# An antibody Fv against a Marinilactibacillus GRAM domain-containing protein

An arginine in a surface loop marks this site on the GRAM domain-containing protein from Marinilactibacillus, and both chains of the starting antibody Fv meet it. Nearby, strands offer a histidine, a second arginine and several aliphatic side chains, while helices contribute glutamates.

Target sequence: MKNKQSALILPPDEKVILEKRANFKYKWYNYIGGKVVLTNKALYFKSHKLNLKKDTTRIVLENIHVLRKGNSLKVIPNRMIVGDREGNEYTFVVTNRNEFYNAVEEQLK

Starting Fv: VH: QVQLVQSGAEVKKPGASVKVSCKASGYTATNHFIHWVRQAPGQGLEWIGYIDPETGEPYYNQKFKNRVTMTRDTSTSTAYMELSRLRSEDTAVYYCAREERMKVDVILVMAIWGQGTTLTVSS VL: DIQMTQSPSSLSASVGDRVTITCKASQSADFFGVNLLNWYQQKPGKAPKLLIYAASNLQSGVPSRFSGSGSGTDFTLTISPVQAEDFATYYCQQRYKGDYTFGAGTKLELK

Every structure here is computed, and every effect comes from a model's assessment of the interface rather than a measurement. Numbering is sequential along each chain. Antibody residues are labelled heavy or light, and unlabelled residues belong to the target. Each mutant is built on the best design so far, the incumbent, and compared with it.

## Heavy Phe33Tyr

Heavy Phe33, in CDR-H1, rests against the loop arginine, Arg85, and this swap adds a hydroxyl to its ring. The predicted change in binding is a decrease, so the starting design stays.

The tyrosine touches both Glu62 and Arg85, but two hydrogen bonds disappear: heavy Arg101 to the target's Leu108 backbone, and light Arg95 to His65. Accommodating the hydroxyl may disturb the wider fit.

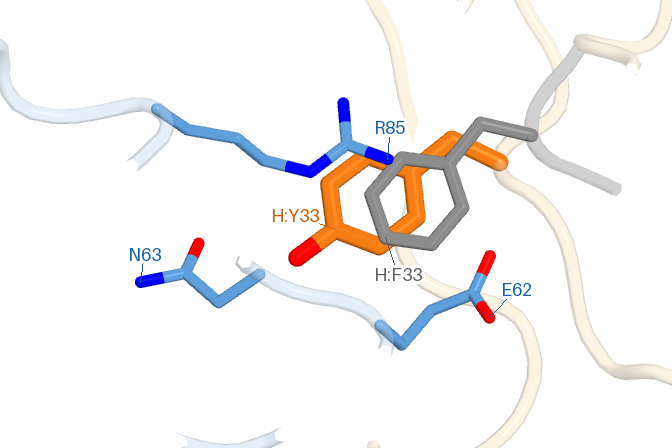
Heavy Phe33Tyr, with the old side chain gray, the new one orange, and target Glu62, Asn63 and Arg85 blue. Dashes in these pictures mark polar contacts in a single prediction; the text goes by what most predictions agree on, which may be fewer bonds.

## Light Phe32Leu

Light Phe32, in CDR-L1, lies against Ile81 and Glu89, with its backbone hydrogen-bonded to Arg68. Placed in the incumbent, leucine shifts predicted binding favorably and is carried forward.

It keeps those contacts and adds Val66, although heavy Arg101 loses its bond to the target's Leu108 backbone. A branched aliphatic side chain probably fits this valine and isoleucine patch better than a flat ring.

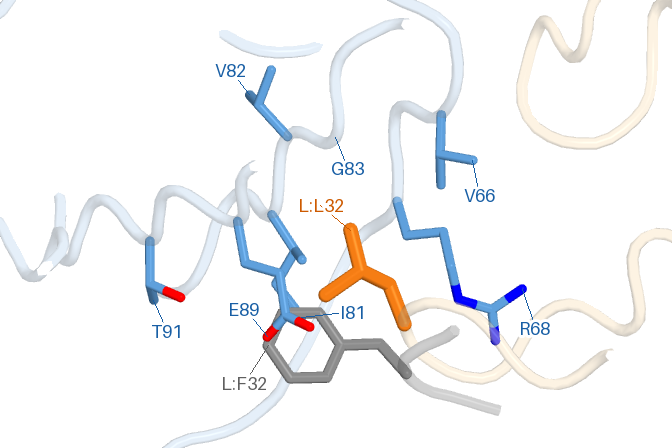
Light Phe32Leu among target Val66, Arg68, Ile81 and Glu89.

## Heavy Asp52Ser

Heavy Asp52, in CDR-H2, holds its carboxylate close to that of Glu62. For this binder, serine is predicted to help binding, and the mutant becomes the incumbent.

The serine hydrogen-bonds to Glu62. The likely benefit is that a repulsion between two acids gives way to an attraction.

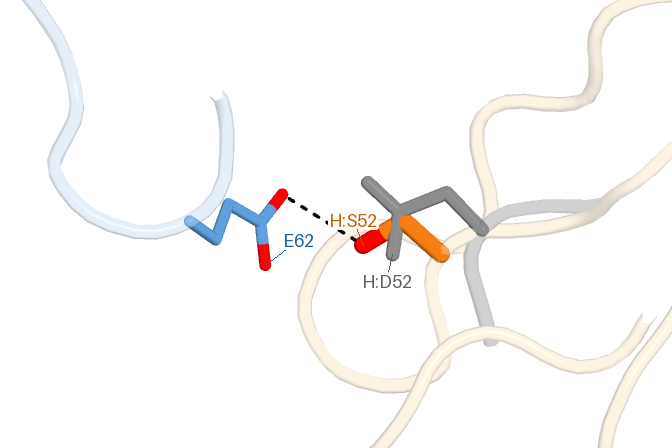
Heavy Asp52Ser beside target Glu62.

## Heavy Phe33Pro

In the incumbent, heavy Phe33 now contacts Glu62 as well as Arg85. By comparison, proline produces looser modelled binding and is set aside.

Proline retains Glu62 but loses Arg85, and light Phe31 leaves Glu89. Heavy Tyr50 picks up Arg85, while heavy Pro53 and heavy Glu54 reach Glu62, but these contacts apparently cannot replace the ring.

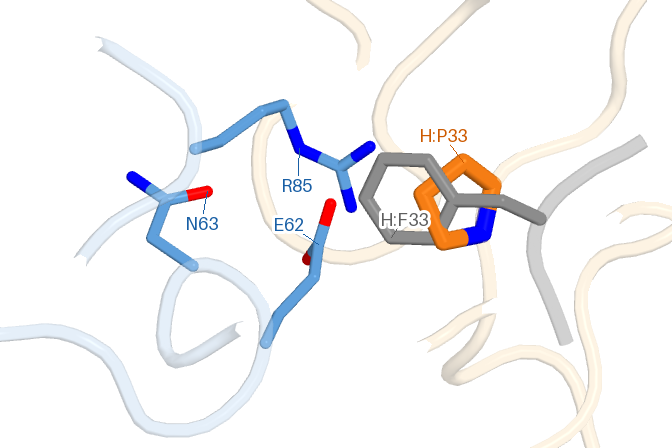
Heavy Phe33Pro with target Glu62, Asn63 and Arg85.

## Heavy Ile107Val

Heavy Ile107, in CDR-H3, only grazes His65 and Val66. Shortening it to valine brings essentially no change in computed binding, and isoleucine stays.

Valine is just as peripheral, which may explain why the missing methyl group matters little. Neighboring heavy Leu108 loses a backbone hydrogen bond to His65 at no evident cost.

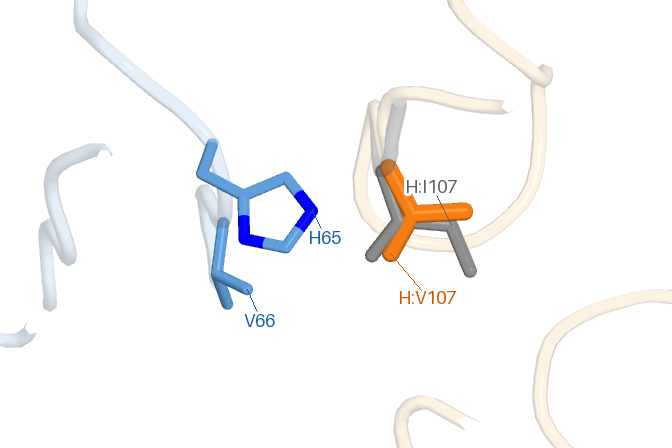
Heavy Ile107Val near target His65 and Val66.

## Heavy Arg101Trp

Heavy Arg101, in CDR-H3, hydrogen-bonds to the backbones of Leu61 and Ile64 and leans on the target's Leu108. Putting tryptophan here shifts predicted binding unfavorably, so arginine remains.

The indole touches target Ile64, His65, Leu108 and Lys109 and bonds to that leucine's backbone. The loop's other contacts rearrange: heavy Val106 and heavy Leu108 gain backbone bonds, while heavy Asp105 loses its bond to Leu67 and its packing against Arg68. The original anchoring seems worth more than the added bulk.

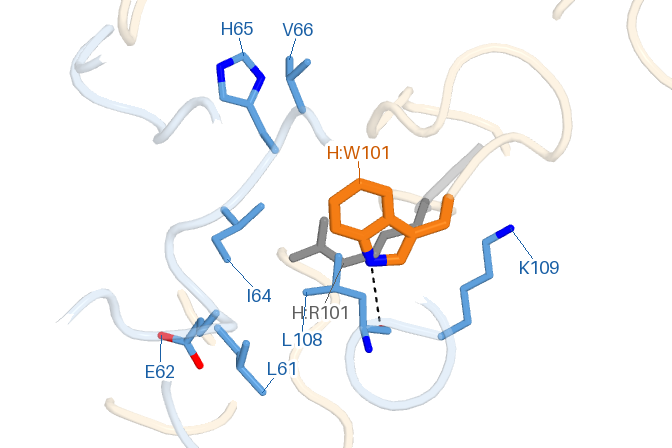
Heavy Arg101Trp with target Leu61, Ile64, His65, Leu108 and Lys109.

## Light Val34Glu

Light Val34, in CDR-L1, sits against Arg68, and this swap offers that arginine an opposite charge. Glutamate is predicted to hinder binding and is not kept.

No salt bridge forms, and the glutamate merely brushes Val66. Heavy Asp105 loses its Arg68 packing and Leu67 backbone bond, and heavy Arg101 its bond to Leu61. Arg68, paired with heavy Asp105 from the start, may be better served by a nonpolar neighbor.

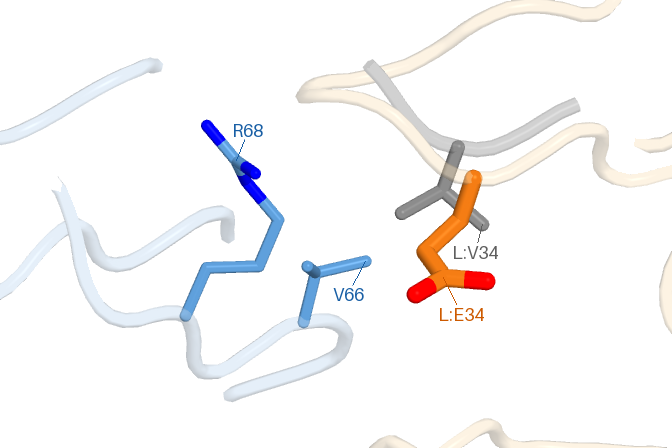
Light Val34Glu beside target Val66 and Arg68.

## Light Gly33Asp

Light Gly33, in CDR-L1, makes only glancing contact with Arg68. Compared with the incumbent, aspartate gives about equivalent modelled binding, so glycine stays.

The aspartate hardly meets Arg68 either, and presumably its charge is not positioned to be useful.

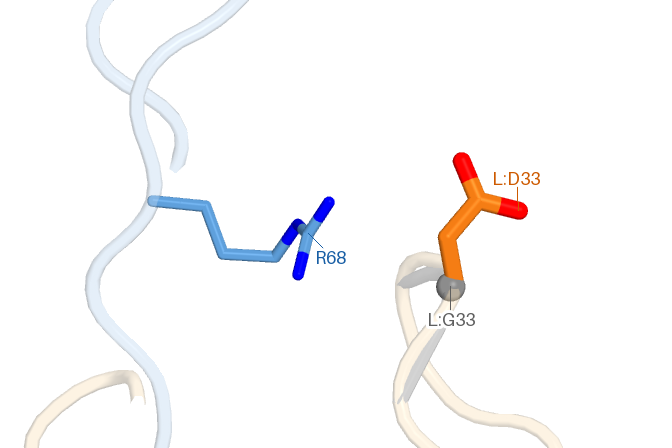
Light Gly33Asp near target Arg68.

## Heavy Phe33Tyr, with serine at heavy 52

Heavy Phe33 lies against Glu62 and Arg85, and this time the tyrosine enters alongside heavy Ser52 and light Leu32. The computed change in binding is again a decrease, and phenylalanine stays.

Tyrosine keeps both contacts and adds a hydrogen bond to Glu62, but heavy Val106 leaves Val66 and light Phe31 leaves Glu89. Those losses may outweigh the local gain.

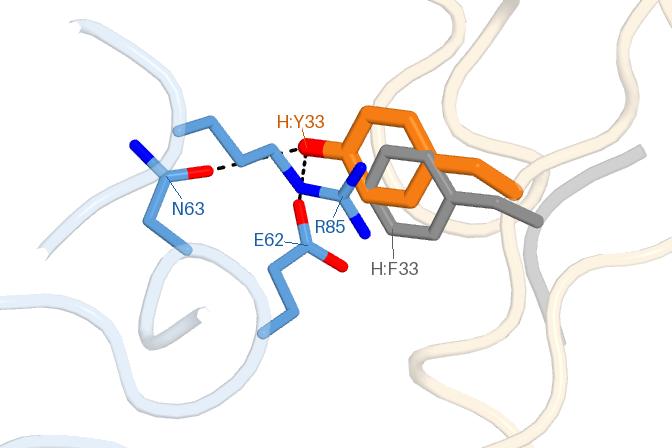
Heavy Phe33Tyr with target Glu62, Asn63 and Arg85.

## Heavy Thr55Arg

Heavy Thr55, in CDR-H2, scarcely reaches Glu62. Placed in the incumbent, arginine leaves predicted binding about where it was and is not adopted.

It packs against Glu62, forms a salt bridge with it and hydrogen-bonds to Asn63, while light Gly33 gains a backbone bond to Arg68. These attractive contacts do not explain the flat result.

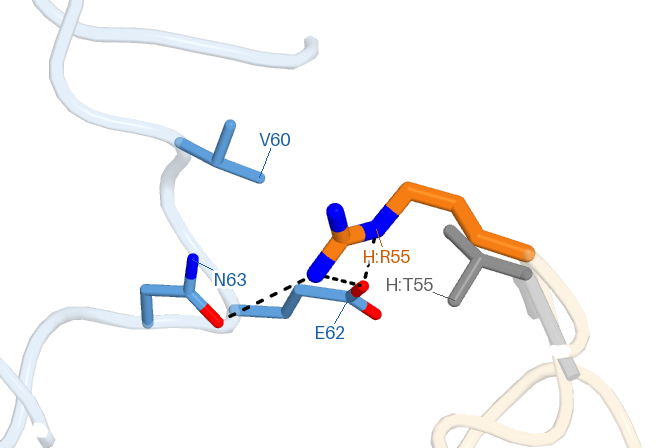
Heavy Thr55Arg with target Val60, Glu62 and Asn63.

## Heavy Phe33Val

This swap replaces the heavy Phe33 ring, still against Glu62 and Arg85, with a small branched side chain. Valine is expected to hinder binding, and the incumbent stands.

Both local contacts survive, but heavy Val106 loses Val66 and light Phe31 loses Glu89. Since tyrosine, proline and valine all fall short, phenylalanine's particular size and shape probably help seat the whole Fv.

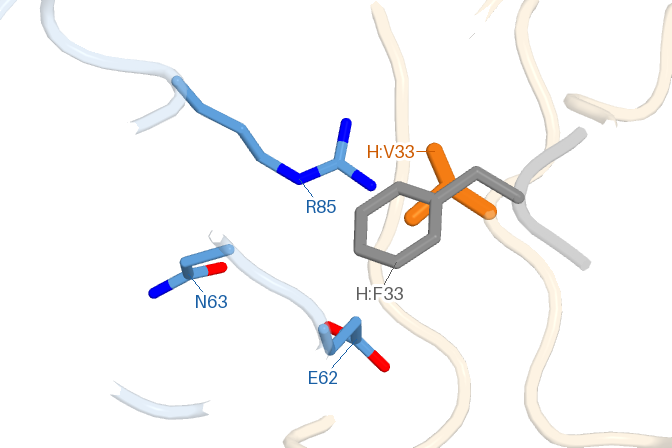
Heavy Phe33Val with target Glu62, Asn63 and Arg85.

## Heavy Val106Asn

Heavy Val106, in CDR-H3, nestles against target Val66, Leu67 and Leu108. Relative to the incumbent, asparagine produces tighter predicted binding and is carried forward.

It packs against target Leu67, Glu105 and Leu108, and hydrogen-bonds to Tyr101, Glu105 and the Leu67 backbone. Elsewhere, heavy Tyr50 gains Arg85 and heavy Arg101 loses its Leu61 bond. The spot looks hydrophobic, but an amide apparently satisfies polar groups there that valine cannot.

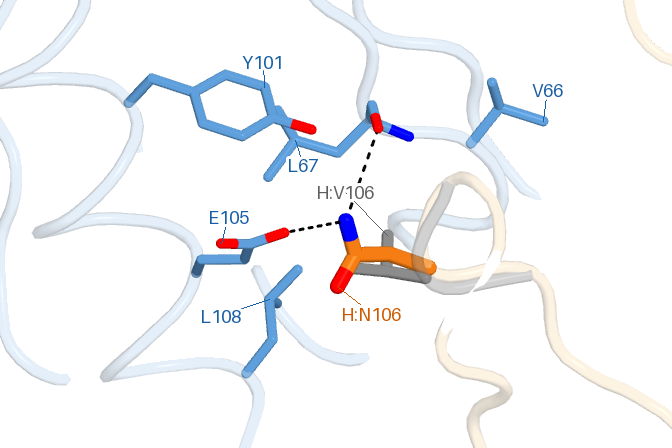
Heavy Val106Asn among target Val66, Leu67, Tyr101, Glu105 and Leu108.

## Heavy Tyr50Arg

Heavy Tyr50, in CDR-H2, now rests on Arg85. With arginine, the predicted change in binding is essentially nil, and tyrosine stays.

The packing gives way to two positive charges close together. That looks costly, so the contacts do not account for the tolerance.

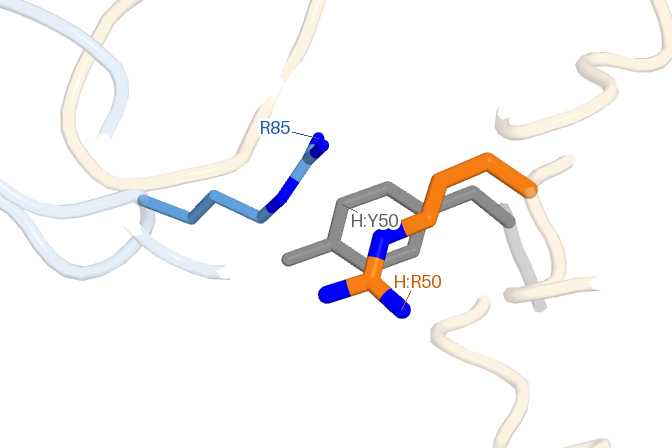
Heavy Tyr50Arg beside target Arg85.

## Light Gly33Asp, with asparagine at heavy 106

In this incumbent, the backbone of light Gly33 hydrogen-bonds to Arg68. Aspartate is again neutral for modelled binding and is left out.

It only skims Arg68, the backbone bond is gone, and heavy Tyr50 leaves Arg85. Neither contact seems to contribute much.

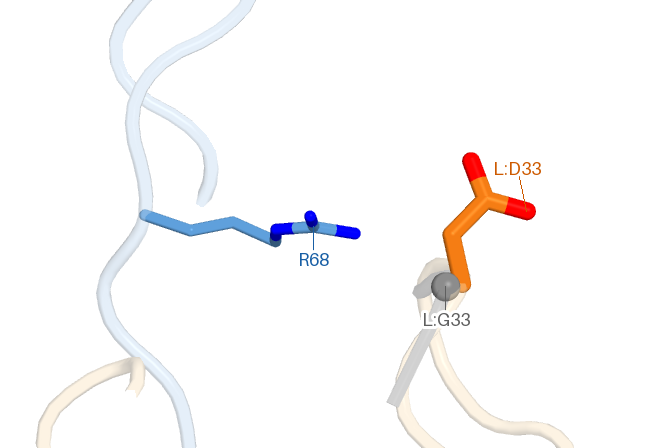
Light Gly33Asp beside target Arg68.

## Light Arg95Trp

Light Arg95, in CDR-L3, packs against His65 and Arg85, hydrogen-bonding to the histidine and to the Arg85 backbone. Against the incumbent, tryptophan produces tighter computed binding and is kept.

The indole covers His65, Arg85 and Gly87. Both hydrogen bonds go, as do the contacts of heavy Tyr50 with Arg85 and light Leu36 with His65. A broad, neutral ring probably suits the surroundings of Arg85 better than another positive charge.

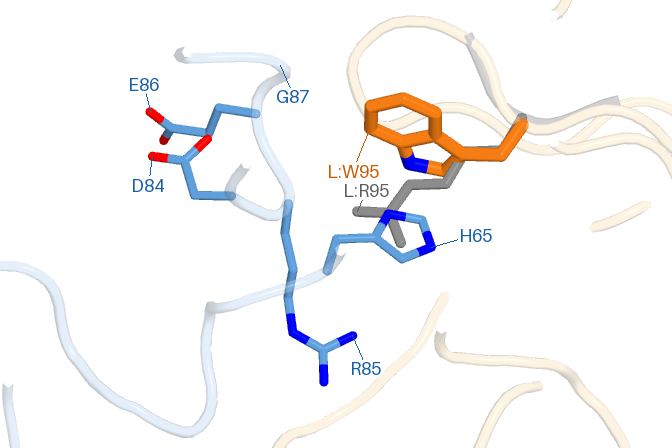
Light Arg95Trp with target His65, Arg85 and Gly87.

## Heavy Asp52Ser + heavy Val106Asn + light Phe32Leu + light Arg95Trp

The best design of the series carries these four swaps. Its predicted binding is far better than that of the starting Fv, and its interface is modelled with confidence.

Final Fv: VH: QVQLVQSGAEVKKPGASVKVSCKASGYTATNHFIHWVRQAPGQGLEWIGYISPETGEPYYNQKFKNRVTMTRDTSTSTAYMELSRLRSEDTAVYYCAREERMKVDNILVMAIWGQGTTLTVSS VL: DIQMTQSPSSLSASVGDRVTITCKASQSADFLGVNLLNWYQQKPGKAPKLLIYAASNLQSGVPSRFSGSGSGTDFTLTISPVQAEDFATYYCQQWYKGDYTFGAGTKLELK

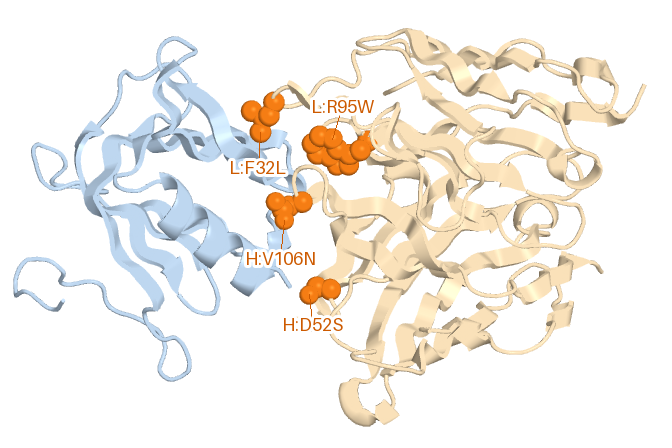
The final complex, with the target pale blue, the Fv pale orange, and side chains that differ from the start as orange spheres.

## What this target wants

Around Arg85, the predictions favor phenylalanine at heavy 33 and tryptophan at light 95, alongside a salt bridge from heavy Glu99. They favor neutral hydrogen-bonding side chains near the helical glutamates: serine at heavy 52 for Glu62, and asparagine at heavy 106 for Glu105, Tyr101 and the Leu67 backbone. Along the strands, they prefer aliphatic light Leu32 and light Val34, with heavy Arg101 and heavy Asp105 holding the target's backbone.

They argue against acids at heavy 52 or light 34, tryptophan at heavy 101, and tyrosine, proline or valine at heavy 33. The swaps at heavy 50, 55 and 107 and light 33 make little predicted difference, even when one adds a salt bridge.